Mutating a nanobody against a Brix domain-containing protein

The target is a Brix domain-containing protein from Candidatus Micrarchaeota, possibly just one domain of it: MYTTSRYASTETRELAKKMAKEKEEPYTARGKKTIDQLVDFARRKGEENITVVEEHEKKPTTFALIQIDELGRWKWKRG

The starting nanobody, numbered sequentially along its chain: EVQLVESGGGLVQPGGSLRLSCAASGYTSSIDRTGWYRQAPGKGREFVAAIYLLDITSYADSVKGRFTISRDNSKNTVYLQMNSLRAEDTAVYYCAATRITSTITTYWGQGTQVTVSS

The two are predicted to dock like this:
Amino acid sequence: MYTTSRYASTETRELAKKMAKEKEEPYTARGKKTIDQLVDFARRKGEENITVVEEHEKKPTTFALIQIDELGRWKWKRG
Amino acid sequence: EVQLVESGGGLVQPGGSLRLSCAASGYTSSIDRTGWYRQAPGKGREFVAAIYLLDITSYADSVKGRFTISRDNSKNTVYLQMNSLRAEDTAVYYCAATRITSTITTYWGQGTQVTVSS
Repeated sequence: MYTTSRYASTETRELAKKMAKEKEEPYTARGKKTIDQLVDFARRKGEENITVVEEHEKKPTTFALIQIDELGRWKWKRG
Repeated sequence: EVQLVESGGGLVQPGGSLRLSCAASGYTSSIDRTGWYRQAPGKGREFVAAIYLLDITSYADSVKGRFTISRDNSKNTVYLQMNSLRAEDTAVYYCAATRITSTITTYWGQGTQVTVSS
């Protein structure tokens, strides 16, 4: 599942949507969602990973991964 | 594994042009992003440009309008066309490829020197 960092620029949100479509994965807007809320949404969609498109100076520059286990516990993984 | 080899660096005068190549080999399927970074002496590595899935591109403000990133999938090669070069573009240019699966993996090339001098 794809989302962005909080307060992401239009460019970053559009990239996340396009990557989600290409990967045939859901996209959700970040908005004010907590990580726990993102994880609950991902699990309802049957997703075990959340790819977060992060920005620097309003440009999409990096990715972070939230990994979700069978018990719904989560951890960050950064590349 | 993925191996990246940069080429096309060299010495040019201000206002000149260079084309960098990043040739990928090994297991290159499902690469999500290929980007160029540069590092000048005594400075940190900075973002230059990236190409994503569906040929979506992003540029640092300092190079926008002068540099163009592109891809030839038949050659597993990403290019950086650098026009209107300036002295401040002098750096080692690194190629990086990112794959996103259940983890995030980034592969780096060894770099190619670009020198812009009179």

All structures and binding effects here are computed by a model rather than measured.

Candidate 1. Consider Thr103→Asn in the binder's CDR3, which is predicted to leave binding about the same. The threonine lies against target Lys77 and hydrogen-bonds to it, while the asparagine only grazes Leu65, Gln67 and Lys77. That bond apparently contributes little, and the starting design remains the incumbent.

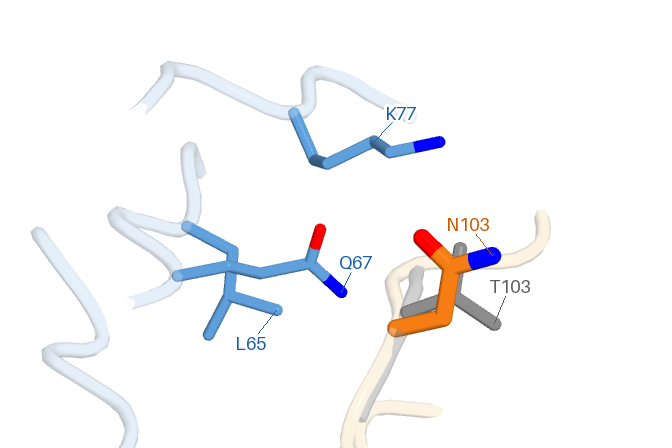
Thr103→Asn near target Leu65, Gln67 and Lys77, with the old side chain in gray, the new one in orange and target residues in blue. Only one of the repeated predictions is pictured each time, with dashes for its possible hydrogen bonds; the discussion ignores those that don't recur across predictions.

Candidate 2. The expected effect of Asp32→Trp on affinity is detrimental. This CDR1 aspartate forms a salt bridge with target Lys23, and with tryptophan the model cannot place the binder reliably. Lost charge pairing and added bulk are both plausible causes. Asp32 stays.

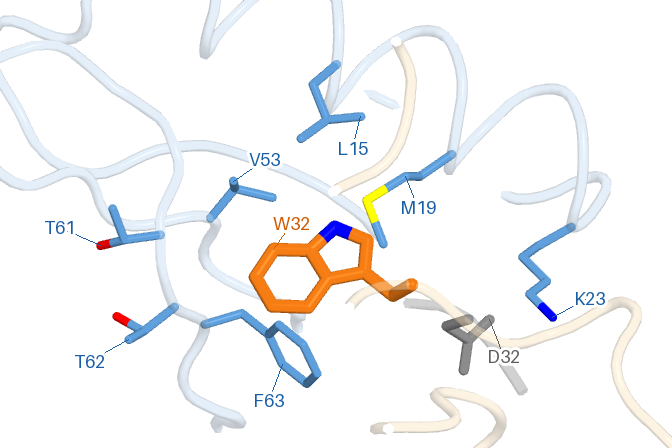
Asp32→Trp with target residues including Met19, Lys23 and Phe63.

Candidate 3. Per the model, Ser58→Gln + Ser102→Val moves binding downward. In the incumbent, CDR2's Ser58 hydrogen-bonds to target Glu11, and CDR3's Ser102 makes a backbone hydrogen bond with target Gln67. The double mutant has no dependable binding geometry, and either substitution could be responsible. Both serines stay.

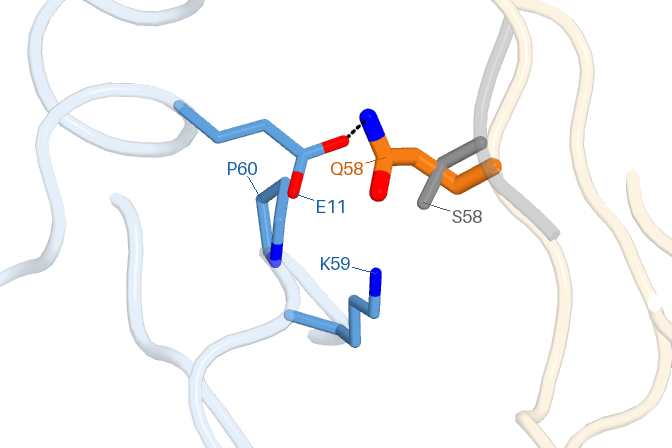
Ser58→Gln with target Glu11, Lys59 and Pro60.

Candidate 4. Consider Thr57→His, for which the model predicts essentially unchanged binding. Both side chains at this CDR2 position merely brush target Glu11, so there seems to be little to gain or lose. The incumbent stands.

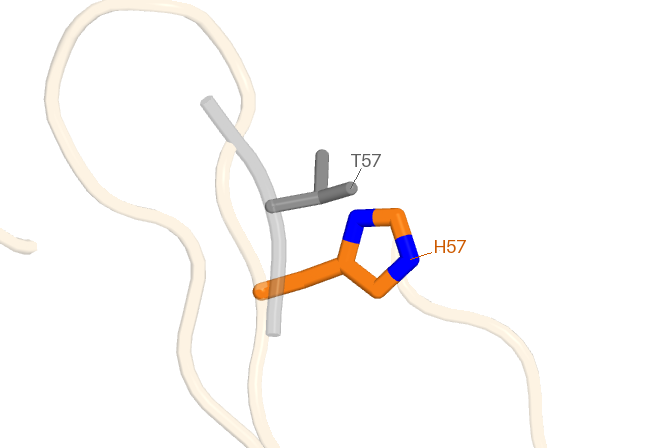
Thr57→His, with no target residue near enough to be drawn.

Candidate 5. For Leu54→Val, the predicted effect on affinity is beneficial. The CDR2 leucine only skims Lys18 and Glu22 on a target helix, whereas valine settles against both. These charged residues have nonpolar stems, which a short, branched side chain may fit more snugly. The Val54 design becomes the incumbent.

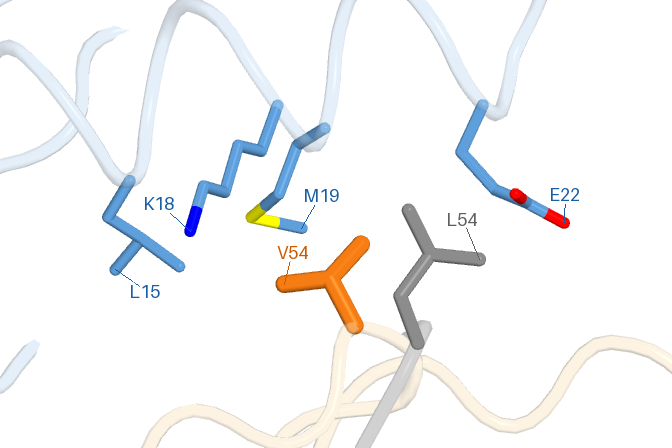
Leu54→Val beside target Leu15, Lys18, Met19 and Glu22.

Candidate 6. With Thr103→Asn, now on the Val54 background, modelled binding moves neither up nor down appreciably. The hydrogen bond to target Lys77 gives way to simple contact with that lysine, and binder Val54 also reaches target Met19. Again the bond looks dispensable, and the incumbent keeps Thr103.

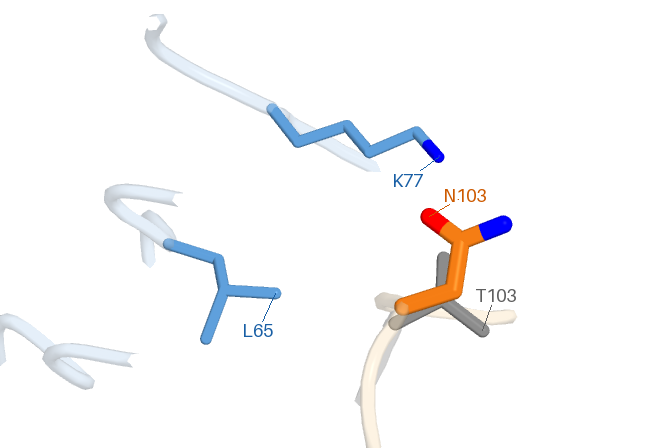
Thr103→Asn next to target Leu65 and Lys77.

Candidate 7. Consider Ile100→Tyr, which is predicted to weaken binding sharply. The CDR3 isoleucine rests on target strand residues Thr51 and Phe63 and makes a backbone hydrogen bond with target Lys23. With tyrosine, no convincing complex emerges. A long, rigid ring probably cannot fit the space that isoleucine fills, and Ile100 is retained.

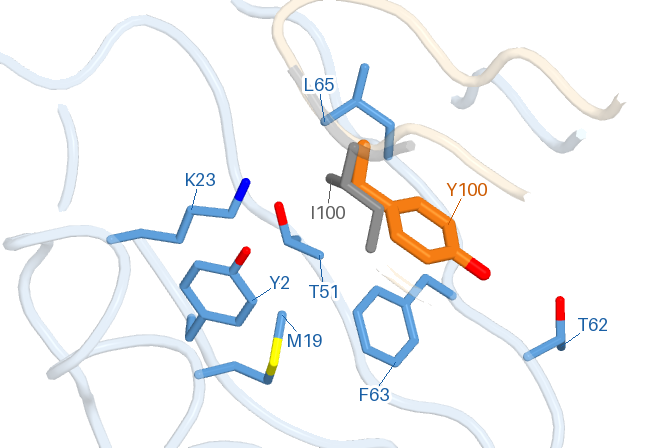
Ile100→Tyr with target residues including Lys23, Thr51 and Phe63.

Candidate 8. The computed effect of Tyr52→Phe on affinity is strongly beneficial. The CDR2 tyrosine sits against target Leu15 and Phe63 and hydrogen-bonds to the backbone of target Pro60. Phenylalanine gives up that bond but nestles among Leu15, Pro60, Thr61 and Phe63. Binder Ser58 now bonds to the Pro60 backbone instead, binder Asp61 gains a backbone hydrogen bond with target Glu57, and binder Val54 reaches target Met19.

In exchange, binder Ile100 loses its bond with target Lys23, and binder Ile104 its contact with target Ala64. My inference is that this largely nonpolar site suits a plain ring, especially when a neighbour can satisfy the backbone. This is the new incumbent.

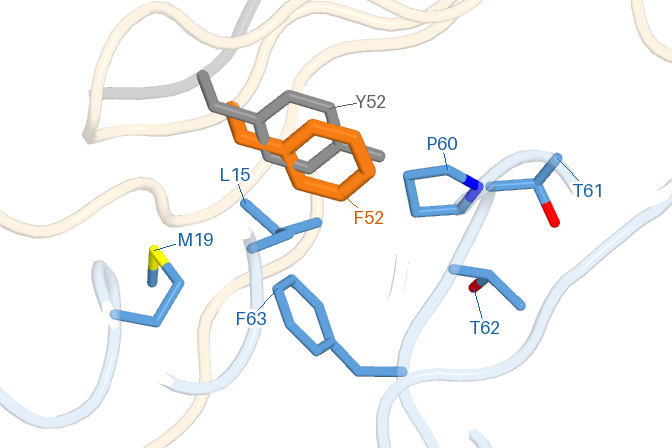
Tyr52→Phe among target Leu15, Pro60, Thr61 and Phe63.

Candidate 9. Per the model, Leu53→Lys + Ile104→Trp sends binding steeply downward. In CDR2, Leu53 touches target Met19 and Glu22, and lysine trades this for a salt bridge with Glu22. In CDR3, tryptophan keeps the isoleucine's contacts with target Phe63, Leu65 and Lys77 but loses Arg78 and Gly79.

Binder Ile100 recovers its bond with target Lys23, but binder Val54 leaves target Glu22 and binder Asp61 loses its salt bridge with target Lys59. The new charge pair apparently cannot make up for the disruption, though the two mutations cannot be judged separately. Neither is kept.

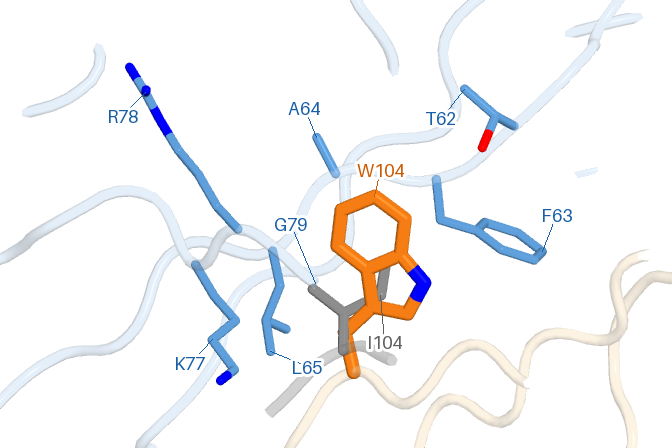
Ile104→Trp with target Phe63, Leu65, Lys77, Arg78 and Gly79.

Candidate 10. Consider Thr98→Glu, which is expected to worsen binding. The CDR3 threonine has no consistent contact with the target, and glutamate only just reaches target Thr62 and Phe63. Binder Ile104 regains target Ala64, but binder Asp61 loses its links to target Glu57 and Lys59. A charge brought to the interface without a good partner may cost more than it returns. The incumbent stands.

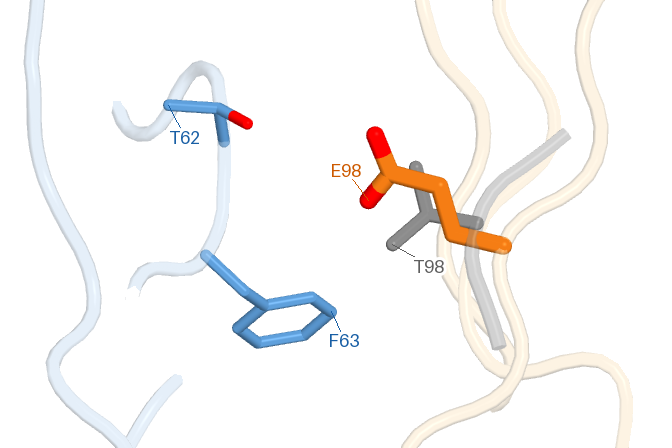
Thr98→Glu near target Thr62 and Phe63.

Candidate 11. For Arg33→Gln + Thr98→Glu, the predicted effect on affinity is beneficial. In CDR1, glutamine preserves the arginine's hydrogen bond to the target Thr61 backbone and its contact with Phe63, but vacates Thr62. Binder Glu98 now lies against target Thr62, hydrogen-bonding to it and to the Phe63 backbone. Binder Ile104 gains target Ala64 while letting go of Lys77 and Arg78.

Since Glu98 alone fares worse, Gln33 makes the difference on that background, perhaps by clearing room for the glutamate to reach the strand. Gln33 is not tested alone, so the gain belongs to the pair, and both enter the incumbent.

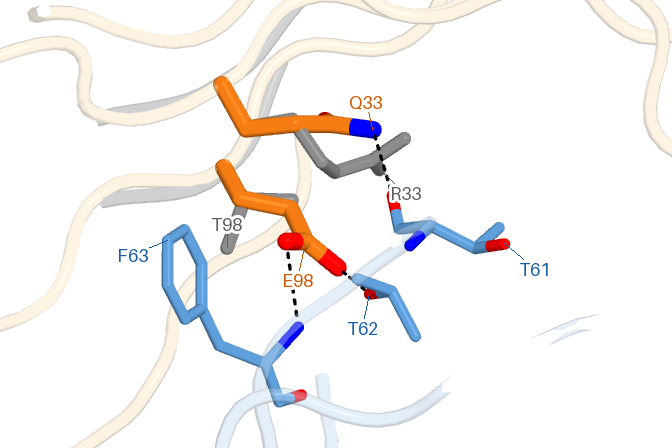
Arg33→Gln + Thr98→Glu along target Thr61, Thr62 and Phe63.

Candidate 12. After Thr101→Arg, modelled binding moves downward. Both residues at this CDR3 position make only glancing contact with target Asn49 and Leu65, so the contacts do not explain the drop. Thr101 stays.

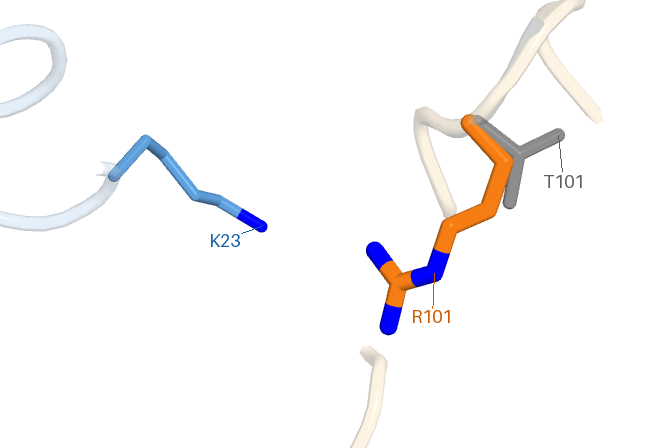
Thr101→Arg with target Lys23.

Candidate 13. Consider Val54→Thr + Thr103→His, which is predicted to worsen binding greatly. Threonine keeps the valine's contacts with target Lys18 and Met19 but loses Glu22, while histidine leans on target Lys77, which Thr103 only grazes. Binder Ile56 also loses target Lys18, and binder Glu98 loses its packing against target Thr62 and its bond to the Phe63 backbone.

Replacing a methyl with a hydroxyl at binder position 54 could loosen the fit on the helix, but the histidine may share the blame. Both are discarded.

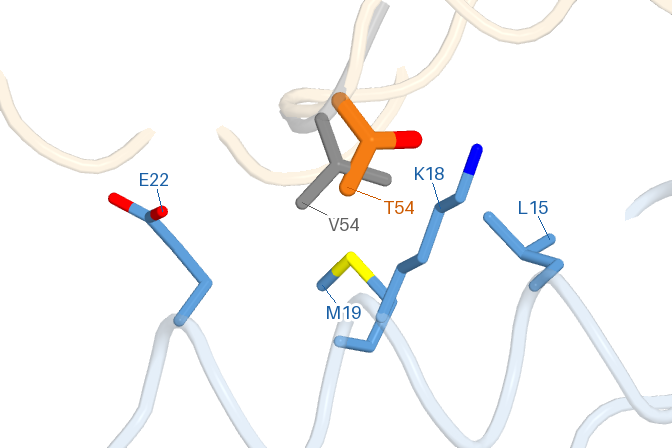
Val54→Thr beside target Leu15, Lys18, Met19 and Glu22.

Candidate 14. The expected effect of Val54→Tyr on affinity is strongly detrimental. Tyrosine still touches target Lys18 and Glu22 and adds a hydrogen bond to Glu22. However, it loses target Met19, and binder Glu98 loses its bond to the target Phe63 backbone. Taken with the leucine result, this suggests that a compact fit matters more here than reach or an extra polar bond. Val54 stays.

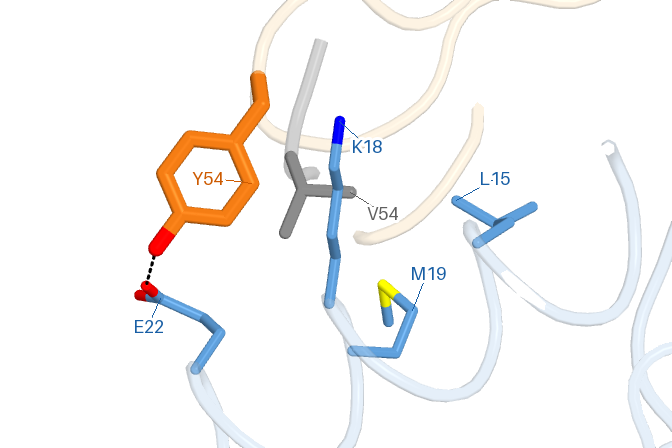
Val54→Tyr against target Leu15, Lys18, Met19 and Glu22.

Candidate 15. Per the model, Phe52→Asp + Ile104→Ala takes binding far downward. The first mutation puts a charge in place of the ring that meets target Leu15, Pro60, Thr61 and Phe63. The second trims the side chain covering target Phe63, Ala64, Leu65 and Gly79. No reliable docking results, and either loss of nonpolar surface might account for it. The incumbent is unchanged.

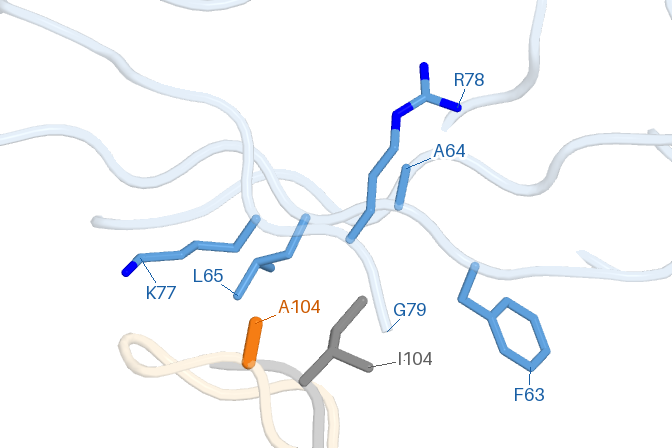
Ile104→Ala with target Phe63, Ala64, Leu65 and Gly79.

Candidate 16. Consider Ser58→Tyr, which is computed to weaken binding substantially. The serine touches target Pro60 and hydrogen-bonds to its backbone. Tyrosine still touches Pro60, but also contacts target Glu11 and bonds to that backbone instead. Binder Asp61 comes away from target Glu57, and binder Thr106 from target Gly79. Such scattered losses suggest that the large ring shifts the whole nanobody. Ser58 is retained.

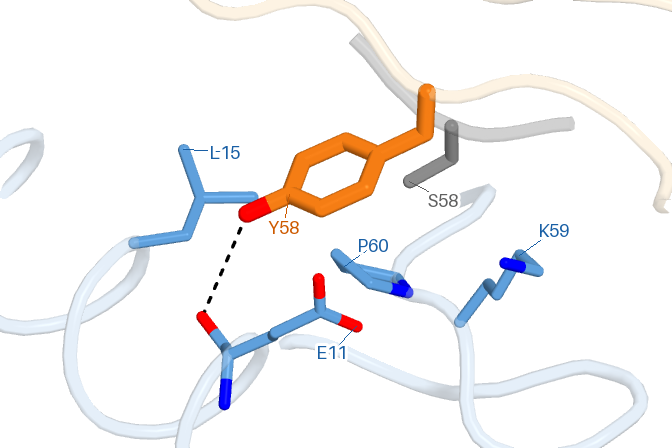
Ser58→Tyr with target Glu11, Leu15, Lys59 and Pro60.

Candidate 17. For Phe52→Gly, the predicted effect on affinity is severely detrimental. Glycine has no side chain to offer target Leu15, Pro60, Thr61 and Phe63, and the model finds no trustworthy arrangement. This single mutation supports reading the ring as an anchor, although extra loop flexibility may also contribute. Phe52 stays.

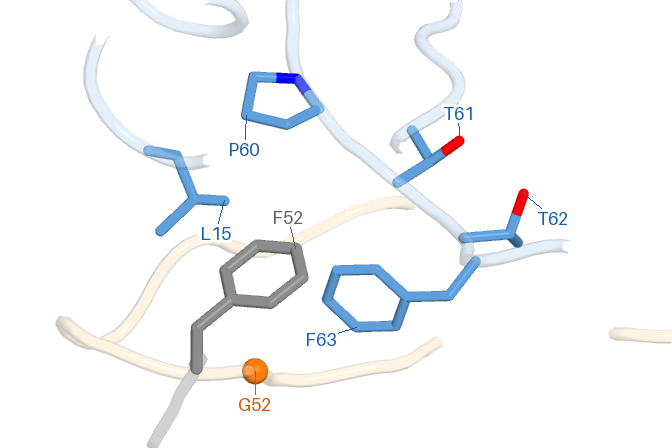
Phe52→Gly among target Leu15, Pro60, Thr61 and Phe63.

Candidate 18. With Asp32→Leu + Phe52→Ser, modelled binding falls a long way. The binder's aspartate touches target Met19 and pairs with Lys23, a salt bridge leucine cannot make. Serine, meanwhile, is too small to replace the ring between target Leu15 and Phe63. The binder's placement becomes uncertain, and although other mutations at each position are unfavorable alone, their shares here are unknown. Neither is adopted.

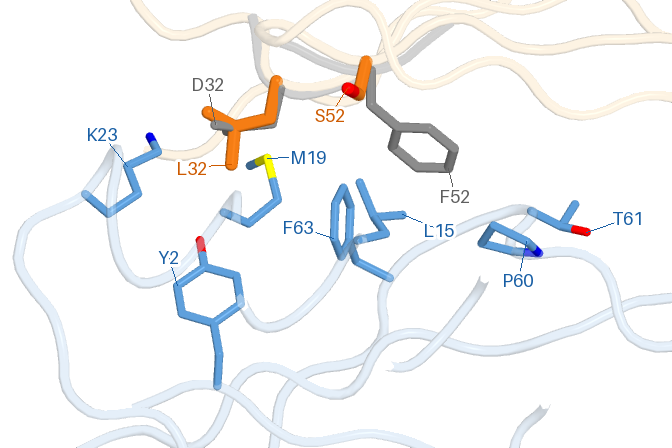
Asp32→Leu + Phe52→Ser laid onto the incumbent's pose, with target residues including Leu15, Met19, Lys23 and Phe63.

The best design overall is candidate 11, carrying Arg33→Gln + Tyr52→Phe + Leu54→Val + Thr98→Glu. It is predicted to bind far better than the starting nanobody, with a confidently modelled interface.

Final sequence: EVQLVESGGGLVQPGGSLRLSCAASGYTSSIDQTGWYRQAPGKGREFVAAIFLVDITSYADSVKGRFTISRDNSKNTVYLQMNSLRAEDTAVYYCAAERITSTITTYWGQGTQVTVSS

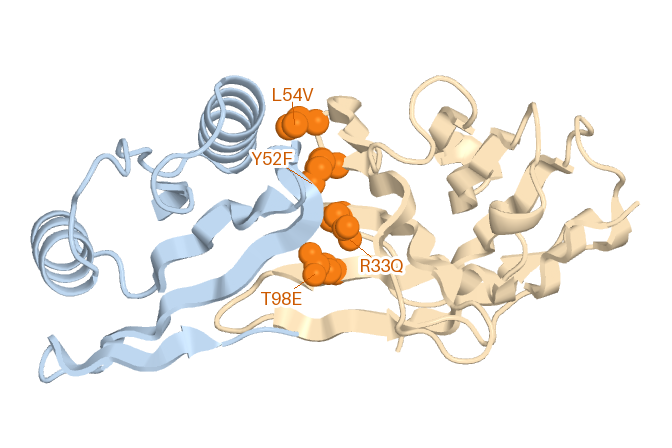
The whole final complex, with the target in pale blue, the binder in pale orange and side chains that differ from the start as orange spheres.

For this target, the predictions favor well-fitted nonpolar side chains around its Phe63 and the helix face bearing Leu15 and Met19. On the binder, that means phenylalanine at 52, a compact valine at 54 and isoleucine rather than tyrosine at 100. Binder Ile104 also covers the strand and is worth keeping, though it is only ever mutated alongside another position.

The favored polar residues have specific partners. Binder Asp32 pairs with target Lys23, the small Ser58 bonds to the target Pro60 backbone, and Gln33 with Glu98 engages the target strand from Thr61 to Phe63. Binder framework residue Asp61 adds a salt bridge with target Lys59. Binder positions 57 and 103 tolerate histidine and asparagine respectively, without predicted gain.

The predictions argue against removing the ring at binder position 52, adding bulky aromatics at 32, 54, 58 or 100, placing arginine at 101, or installing Glu98 while Arg33 remains. They also caution against chasing a new hydrogen bond or salt bridge at the expense of the surrounding fit.